Target, a site-specific adenine DNA methyltransferase from Bradyrhizobium (possibly a single domain of it): MTNTDLIEQSFAIAWSVLERTGELGEPNWSANFLLDEIIERFRCGERRRLVLSNYAIDAYRRQPIKLVS

Starting antibody Fv, heavy chain (HC) and light chain (LC): VH: QVQLQQSGAELVKPGASVKLSCTPSGFTITDVPIQWVKQRPEQGLEWIGRIDPKKGDTKYDPKFQGKATITADTSSNTAYLQLSSLTSEDTAVYYCASGDGLYGNDYAFAYWGQGTTVTVSS VL: DIEMTQSPSSLGVSVGEKVTMSCKSSQNSQSSRKKSNRLAWYQQKPGQSPKLLIYWEFLQASGVPDRFTGTGSGTDFTLTISSVKAEDLAVYYCQQGTDYSSTFGAGTKLELK

Predicted complex (target, then binder):
Amino acid sequence: MTNTDLIEQSFAIAWSVLERTGELGEPNWSANFLLDEIIERFRCGERRRLVLSNYAIDAYRRQPIKLVS
Amino acid sequence: QVQLQQSGAELVKPGASVKLSCTPSGFTITDVPIQWVKQRPEQGLEWIGRIDPKKGDTKYDPKFQGKATITADTSSNTAYLQLSSLTSEDTAVYYCASGDGLYGNDYAFAYWGQGTTVTVSS
Amino acid sequence: DIEMTQSPSSLGVSVGEKVTMSCKSSQNSQSSRKKSNRLAWYQQKPGQSPKLLIYWEFLQASGVPDRFTGTGSGTDFTLTISSVKAEDLAVYYCQQGTDYSSTFGAGTKLELK
Repeated sequence: MTNTDLIEQSFAIAWSVLERTGELGEPNWSANFLLDEIIERFRCGERRRLVLSNYAIDAYRRQPIKLVS
Repeated sequence: QVQLQQSGAELVKPGASVKLSCTPSGFTITDVPIQWVKQRPEQGLEWIGRIDPKKGDTKYDPKFQGKATITADTSSNTAYLQLSSLTSEDTAVYYCASGDGLYGNDYAFAYWGQGTTVTVSS
Repeated sequence: DIEMTQSPSSLGVSVGEKVTMSCKSSQNSQSSRKKSNRLAWYQQKPGQSPKLLIYWEFLQASGVPDRFTGTGSGTDFTLTISSVKAEDLAVYYCQQGTDYSSTFGAGTKLELK
């Protein structure tokens, strides 16, 4: 699995979870936020797909203001 | 397979207008913004602007305000670039491009059309 | 208004050499320390459309050979080709996107010595 595949799959998992629960706000902001969190954790050495996706989901849920979808 | 099919070459006179088209296959233009890029002969790439057909909004580089008009027709799955008041500086290849749409990577142009050559000559 | 400065404008190489080329942004995204830069690299061979090589500073696009790597921090970015092949002779463009705009560098032309 390439680094690109890992990051994209981790993003897709996080996106799907938040979409299914109705938590996603404005799509462009949300996608950039989630990718930025995943990439940051990846740069710190994390390589486990579900850990990356859960990190991003947890970070997203802590945001005080999101645009309603 | 994703492809962006562009309209054919244009030979036009100074002062005229031209309307170029870009028709994706493999996705619907409401799935991802369509970008337009200019490249003069033996010169670099210049971003012109984009349209997000889902939201109906457009963005333009300030250099192209008043020169370019980007539109889309969702019924024909086609985006358009209109160039007005043509001069020799508008002689270029014009590309349409798009991101992959799935991950919010609109800025990274994964797909490119074949380009349309516009030649402005008297 | 982001300006992208690429250097060098052209670069002569032999097959098998390692090459690096530079791209500098006039502005950093200062609004978040956590955000990675939306920085991409493209390859354009004569008579062809540009091809996406790298995005998010270091992520290889699908089908891109491993010899192409991107690195960067802040406003300074580098594309490296670990061992140049004849098919890599092209112009390389960097590009930075924002929510409002996109800006290309002027390009670095990779030529045979």

The site was a largely helical surface where hydrophobic residues such as Phe11, Trp15, Leu35 and Phe42 lay among polar and charged ones such as Glu8, Asn28, Asp36 and Arg43. Antibody residues are marked HC or LC and numbered sequentially along each chain; unmarked residues belong to the target. All structures and binding changes were computed from modelled interfaces, and none was measured. The starting Fv, which served as the first working design, could not be placed reliably on the target.

The LC F58T mutation in CDR-L2 was predicted to weaken binding. It replaced an aromatic ring with a small polar side chain, but with no dependable pose before or after, the loss could not be traced to a contact.

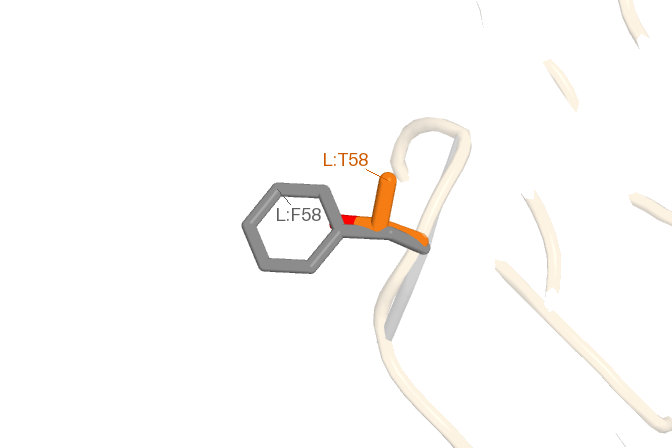
LC F58T, with the old binder laid onto the new pose and no target residue near enough to draw; close-ups show old side chains in gray, new ones in orange and target residues in blue. Each close-up shows one of several predicted models, with close polar atoms joined by dashes; a bond that most other predictions lack is treated as absent in the text.

LC K35H, in CDR-L1, left predicted binding about the same. Exchanging a flexible cation for a mostly neutral ring left the pose unresolved, and the lysine was kept.

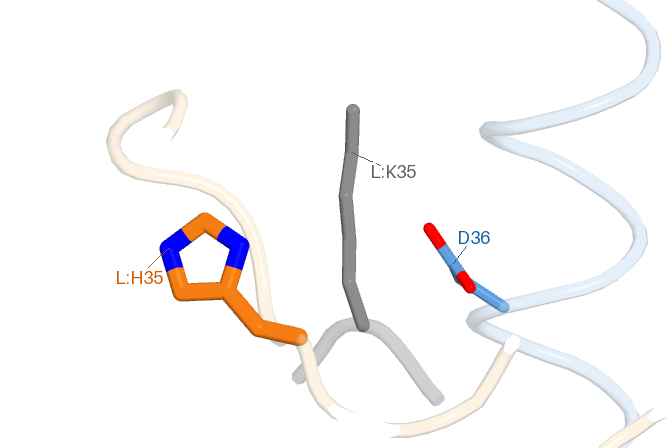
LC K35H with target Asp36.

The combination of LC S36W and LC D99E was disfavored by the calculation. One added considerable bulk to CDR-L1 and the other lengthened an acidic side chain in CDR-L3, but there were no reliable contacts to implicate either.

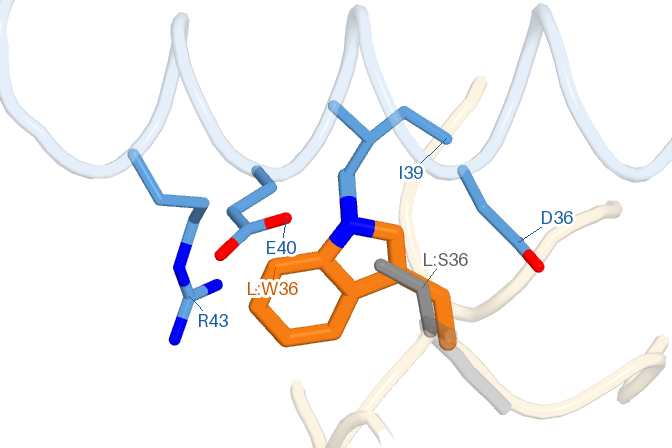
LC S36W with target Asp36, Ile39, Glu40 and Arg43.

For LC S32N, the predicted effect was neutral. This conservative polar exchange in CDR-L1 did not settle the pose, and the starting sequence remained the working design.

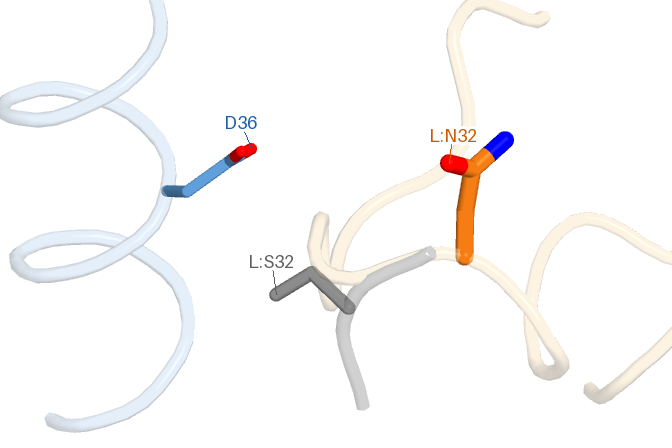
LC S32N with target Asp36.

The mutant carrying HC D100L and HC G104Y, both in CDR-H3, was predicted to bind better and became the working design. A defined pose emerged, with HC Tyr104 lying against Phe11, Ala31 and Leu35, while HC Leu100 made no consistent contact. A ring could cover this hydrophobic patch as glycine could not, making the tyrosine the likelier contributor, although the mutations were not tested separately.

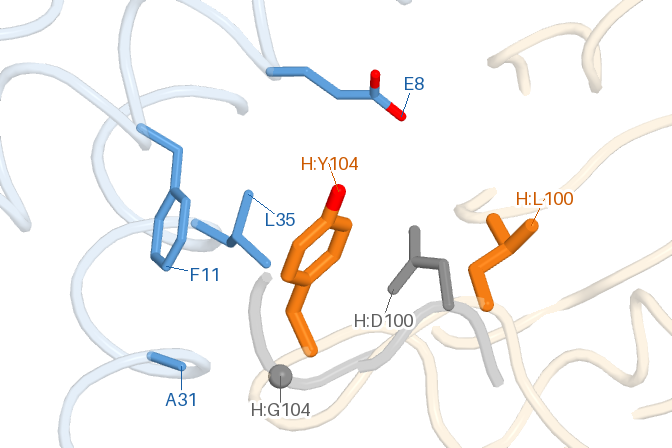
HC G104Y and HC D100L with target Glu8, Phe11, Ala31 and Leu35.

Together, LC E57D and LC F58V had a negative predicted effect. In the working design, LC Glu57 formed a salt bridge with Arg43, and LC Phe58 rested on Ile7, Ile39, Phe42 and Arg43. The mutant had no dependable pose, perhaps because one or both of the smaller side chains fell short of these partners.

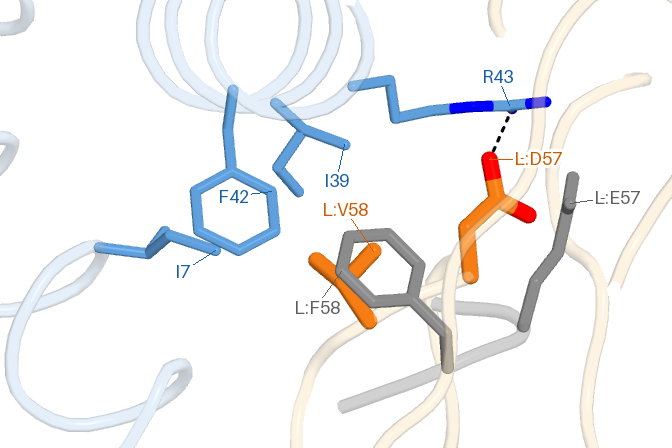
LC F58V and LC E57D with target Ile7, Ile39, Phe42 and Arg43.

HC Y103D with LC Y55F was expected to give a much weaker binder. HC Tyr103 had packed against Trp15 and Pro27, while the framework residue LC Tyr55 had touched Thr4 and hydrogen-bonded to Glu8. The mutations put a charge where a ring had met nonpolar surface and removed a hydroxyl donor; either could have explained why the pose became uncertain.

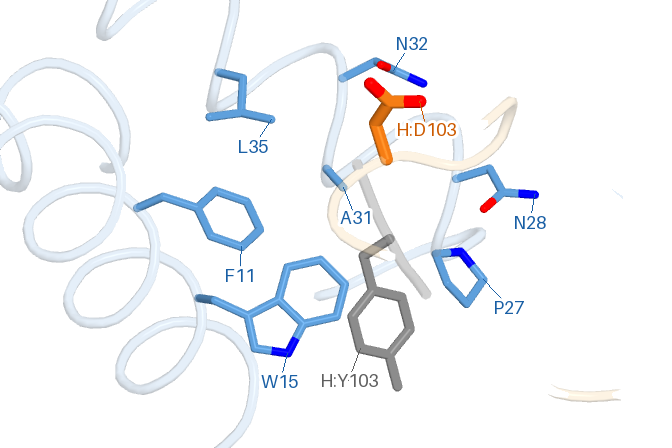
HC Y103D, laid onto the earlier design's pose, with target residues including Trp15, Pro27 and Asn28.

The calculation disfavored HC Y104D paired with LC Y55Q, and the mutant could not be placed with confidence. Aspartate was a poor chemical match for the Phe11, Ala31 and Leu35 patch and may also have been repelled by Glu8. Glutamine could still donate a hydrogen bond, but lacked the shape of the LC Tyr55 ring that had met Thr4 and Glu8.

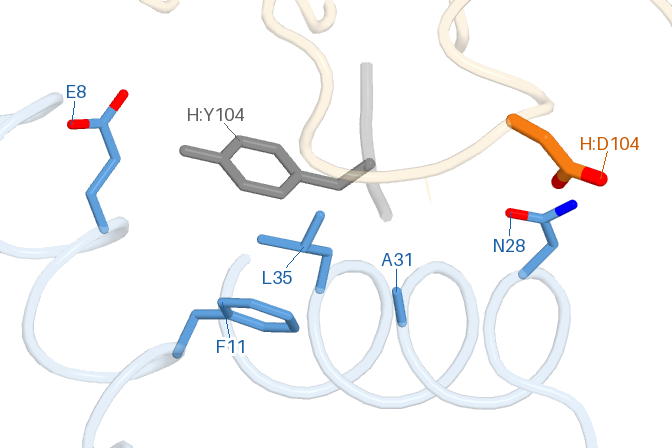
HC Y104D, laid onto the earlier design's pose, with target Glu8, Phe11, Ala31 and Leu35.

A mutant combining HC K55T and LC E57Y was predicted to bind worse, with no well-defined pose. HC Lys55 in CDR-H2 had only grazed Glu26 and Asn28, whereas LC Glu57 had paired with Arg43. Removal of that negative charge was the more obvious liability, though the lysine may also have mattered.

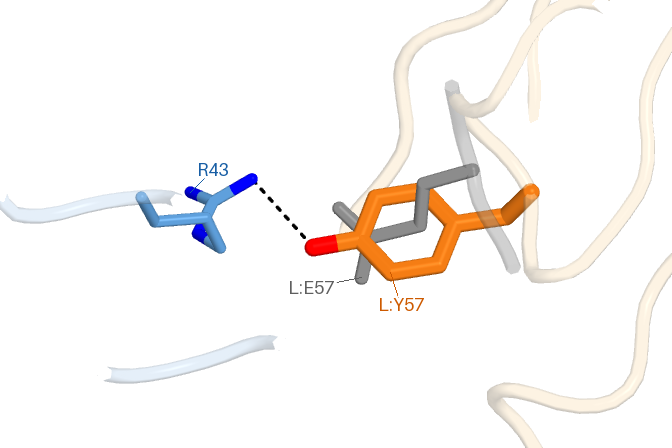
LC E57Y with target Arg43.

LC R38K together with LC E57Y was predicted to weaken binding, and the pose was uncertain. Besides removing the partner of Arg43, the pair replaced the CDR-L1 arginine that had hydrogen-bonded to Asn32 with a shorter cation. All three mutants lacking LC Glu57 had fared worse, consistent with a need for both its charge and its reach, but each carried a second mutation.

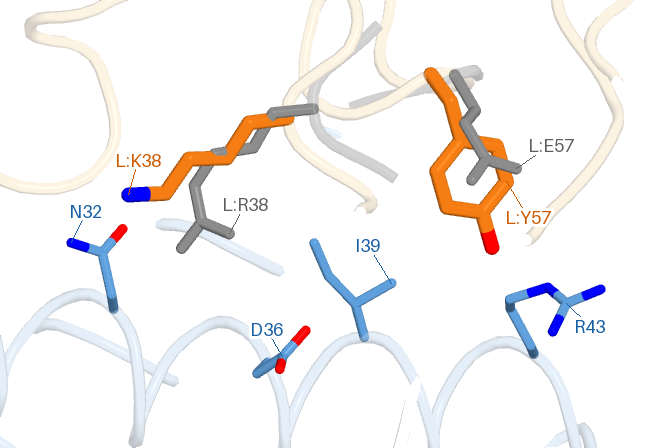
LC E57Y and LC R38K with target Asn32, Asp36, Ile39 and Arg43.

For HC Y104R with LC L59R, the predicted effect was strongly negative. HC Tyr104 had covered Phe11, Ala31 and Leu35, and LC Leu59 in CDR-L2 had lain against Asn3 and Ile7. No reliable pose remained, plausibly because burying a charged group at either largely nonpolar contact was costly.

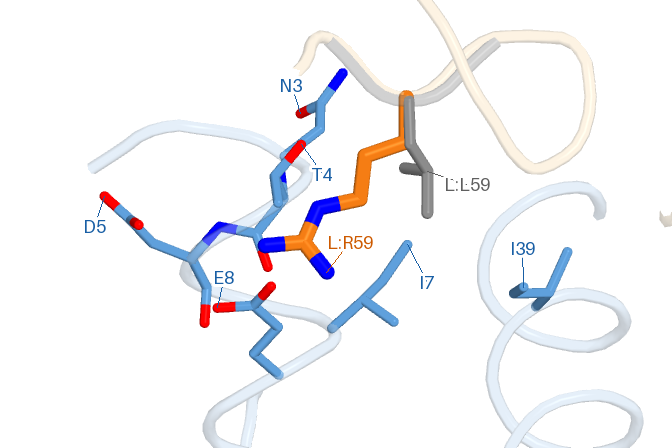
LC L59R, laid onto the earlier design's pose, with target residues including Asn3, Thr4 and Ile7.

HC L100D and LC F58I were together predicted to strengthen binding greatly, and both entered the working design. The first restored the original aspartate, which, like the leucine, had no lasting target contact. LC Ile58 retained Ile39 and Phe42 but gave up the phenylalanine's contacts with Ile7 and Arg43. Elsewhere, the HC Tyr103 backbone gained a hydrogen bond to Asn28, and HC Tyr104 gained one to Glu8 along with packing on Asn32.

Isoleucine may have let the Fv seat better while offering more nonpolar surface than threonine or valine. The aspartate might equally have shaped CDR-H3, so neither mutation could take sole credit.

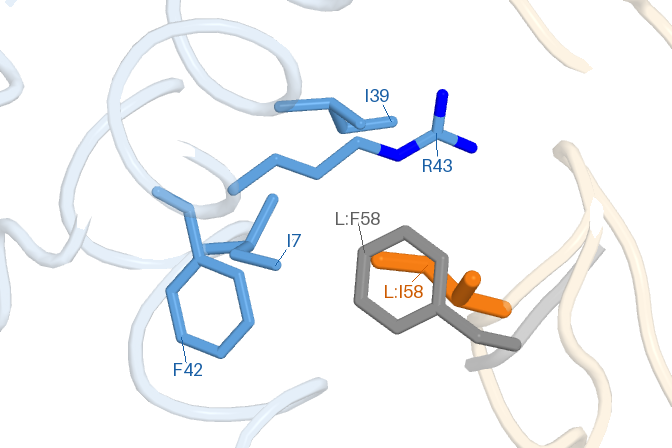
LC F58I with target Ile7, Ile39, Phe42 and Arg43.

HC D106S was strongly disfavored by the calculation. HC Asp106 had hydrogen-bonded to Asn28, whereas serine made no persistent contact. The HC Tyr103 backbone bond to Asn28 also disappeared, as did the contacts of HC Tyr104 with Glu8 and Asn32, suggesting that the carboxylate helped position the whole loop.

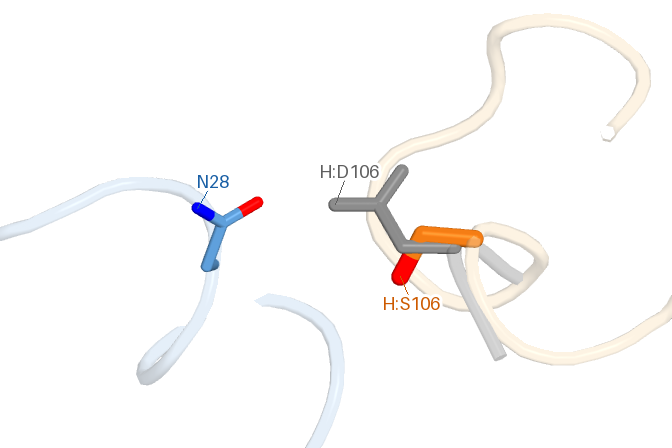
HC D106S with target Asn28.

The LC Q60Y mutation in CDR-L2 had a positive predicted effect and was carried into the working design. Glutamine and tyrosine made the same backbone hydrogen bond to Thr4, and neighboring LC Leu59 lost its contact with Ile39. The contacts therefore did not explain the gain.

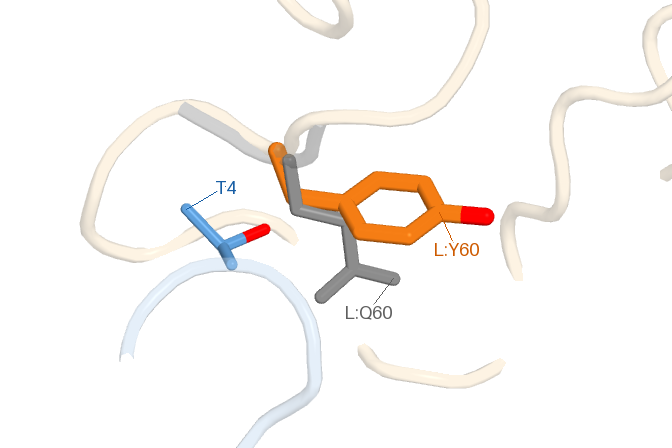
LC Q60Y with target Thr4.

The HC Y103R and LC L59F mutant was predicted to bind much worse and had no trustworthy pose. HC Tyr103 had packed on Trp15, Pro27 and Asn28, and LC Leu59 on Thr4 and Ile7. Arginine, like aspartate earlier, may have been a poor substitute for the flat ring, while phenylalanine may have been too bulky for the leucine's place.

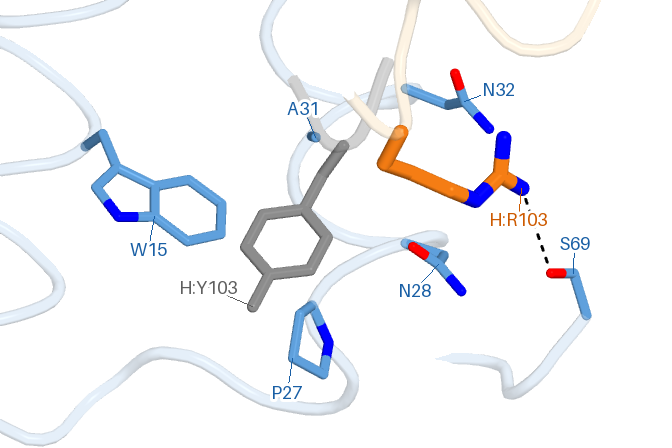
HC Y103R with target residues including Trp15, Pro27 and Asn28.

With LC K34Y in CDR-L1, the Fv was expected to be a weaker binder. The tyrosine kept the lysine's contact with Asp36 and added Asn32, while HC Tyr103 reached Ala31 and LC Arg33 reached Trp29. However, HC Asp106 lost its hydrogen bond to Asn28. That loss, or the removal of a positive charge beside Asp36, may have outweighed the extra packing.

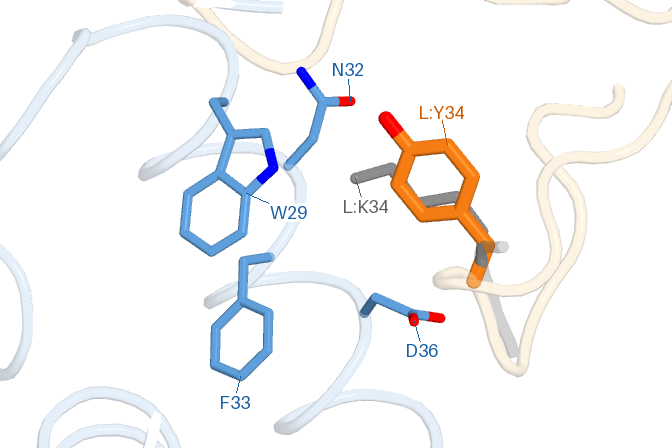
LC K34Y with target Trp29, Asn32, Phe33 and Asp36.

The best design overall differed from the start by HC G104Y, LC F58I and LC Q60Y. It had a confidently modelled interface and was predicted to bind far better than the starting Fv.

Final sequence: VH: QVQLQQSGAELVKPGASVKLSCTPSGFTITDVPIQWVKQRPEQGLEWIGRIDPKKGDTKYDPKFQGKATITADTSSNTAYLQLSSLTSEDTAVYYCASGDGLYYNDYAFAYWGQGTTVTVSS VL: DIEMTQSPSSLGVSVGEKVTMSCKSSQNSQSSRKKSNRLAWYQQKPGQSPKLLIYWEILYASGVPDRFTGTGSGTDFTLTISSVKAEDLAVYYCQQGTDYSSTFGAGTKLELK

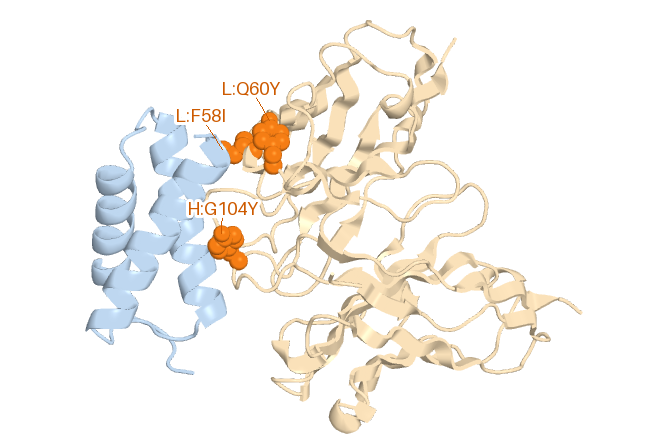
The final complex, with the target in pale blue, the binder in pale orange and side chains differing from the start as orange spheres.

For this target, the predictions favored an interface carried by CDR-H3 and CDR-L2. In CDR-H3, they favored tyrosines at HC 103, against Trp15 and Pro27, and at HC 104, covering Phe11, Ala31 and Leu35 while bonding to Glu8. Aspartate at HC 106, bonded to Asn28, had the clearest support from a single mutation. In CDR-L2, the preferred pattern was glutamate at LC 57 for Arg43, isoleucine at LC 58 for Phe42, leucine at LC 59 for Thr4 and Ile7, and tyrosine at LC 60. The unvaried LC Trp56 lay across Asn32, Leu35, Asp36 and Ile39.

Around this core, the model placed LC Tyr55 against Glu8, HC Lys55 in a salt bridge with Glu26, and LC Lys34, LC Lys35 and LC Ser36 around Asp36. The calculations argued against charges at HC 103, HC 104 or LC 59, small side chains at LC 58, and replacement of LC Glu57 or LC Tyr55, although most of that evidence came from paired mutations. They also disfavored added packing that came at the cost of the hydrogen bond between HC Asp106 and Asn28.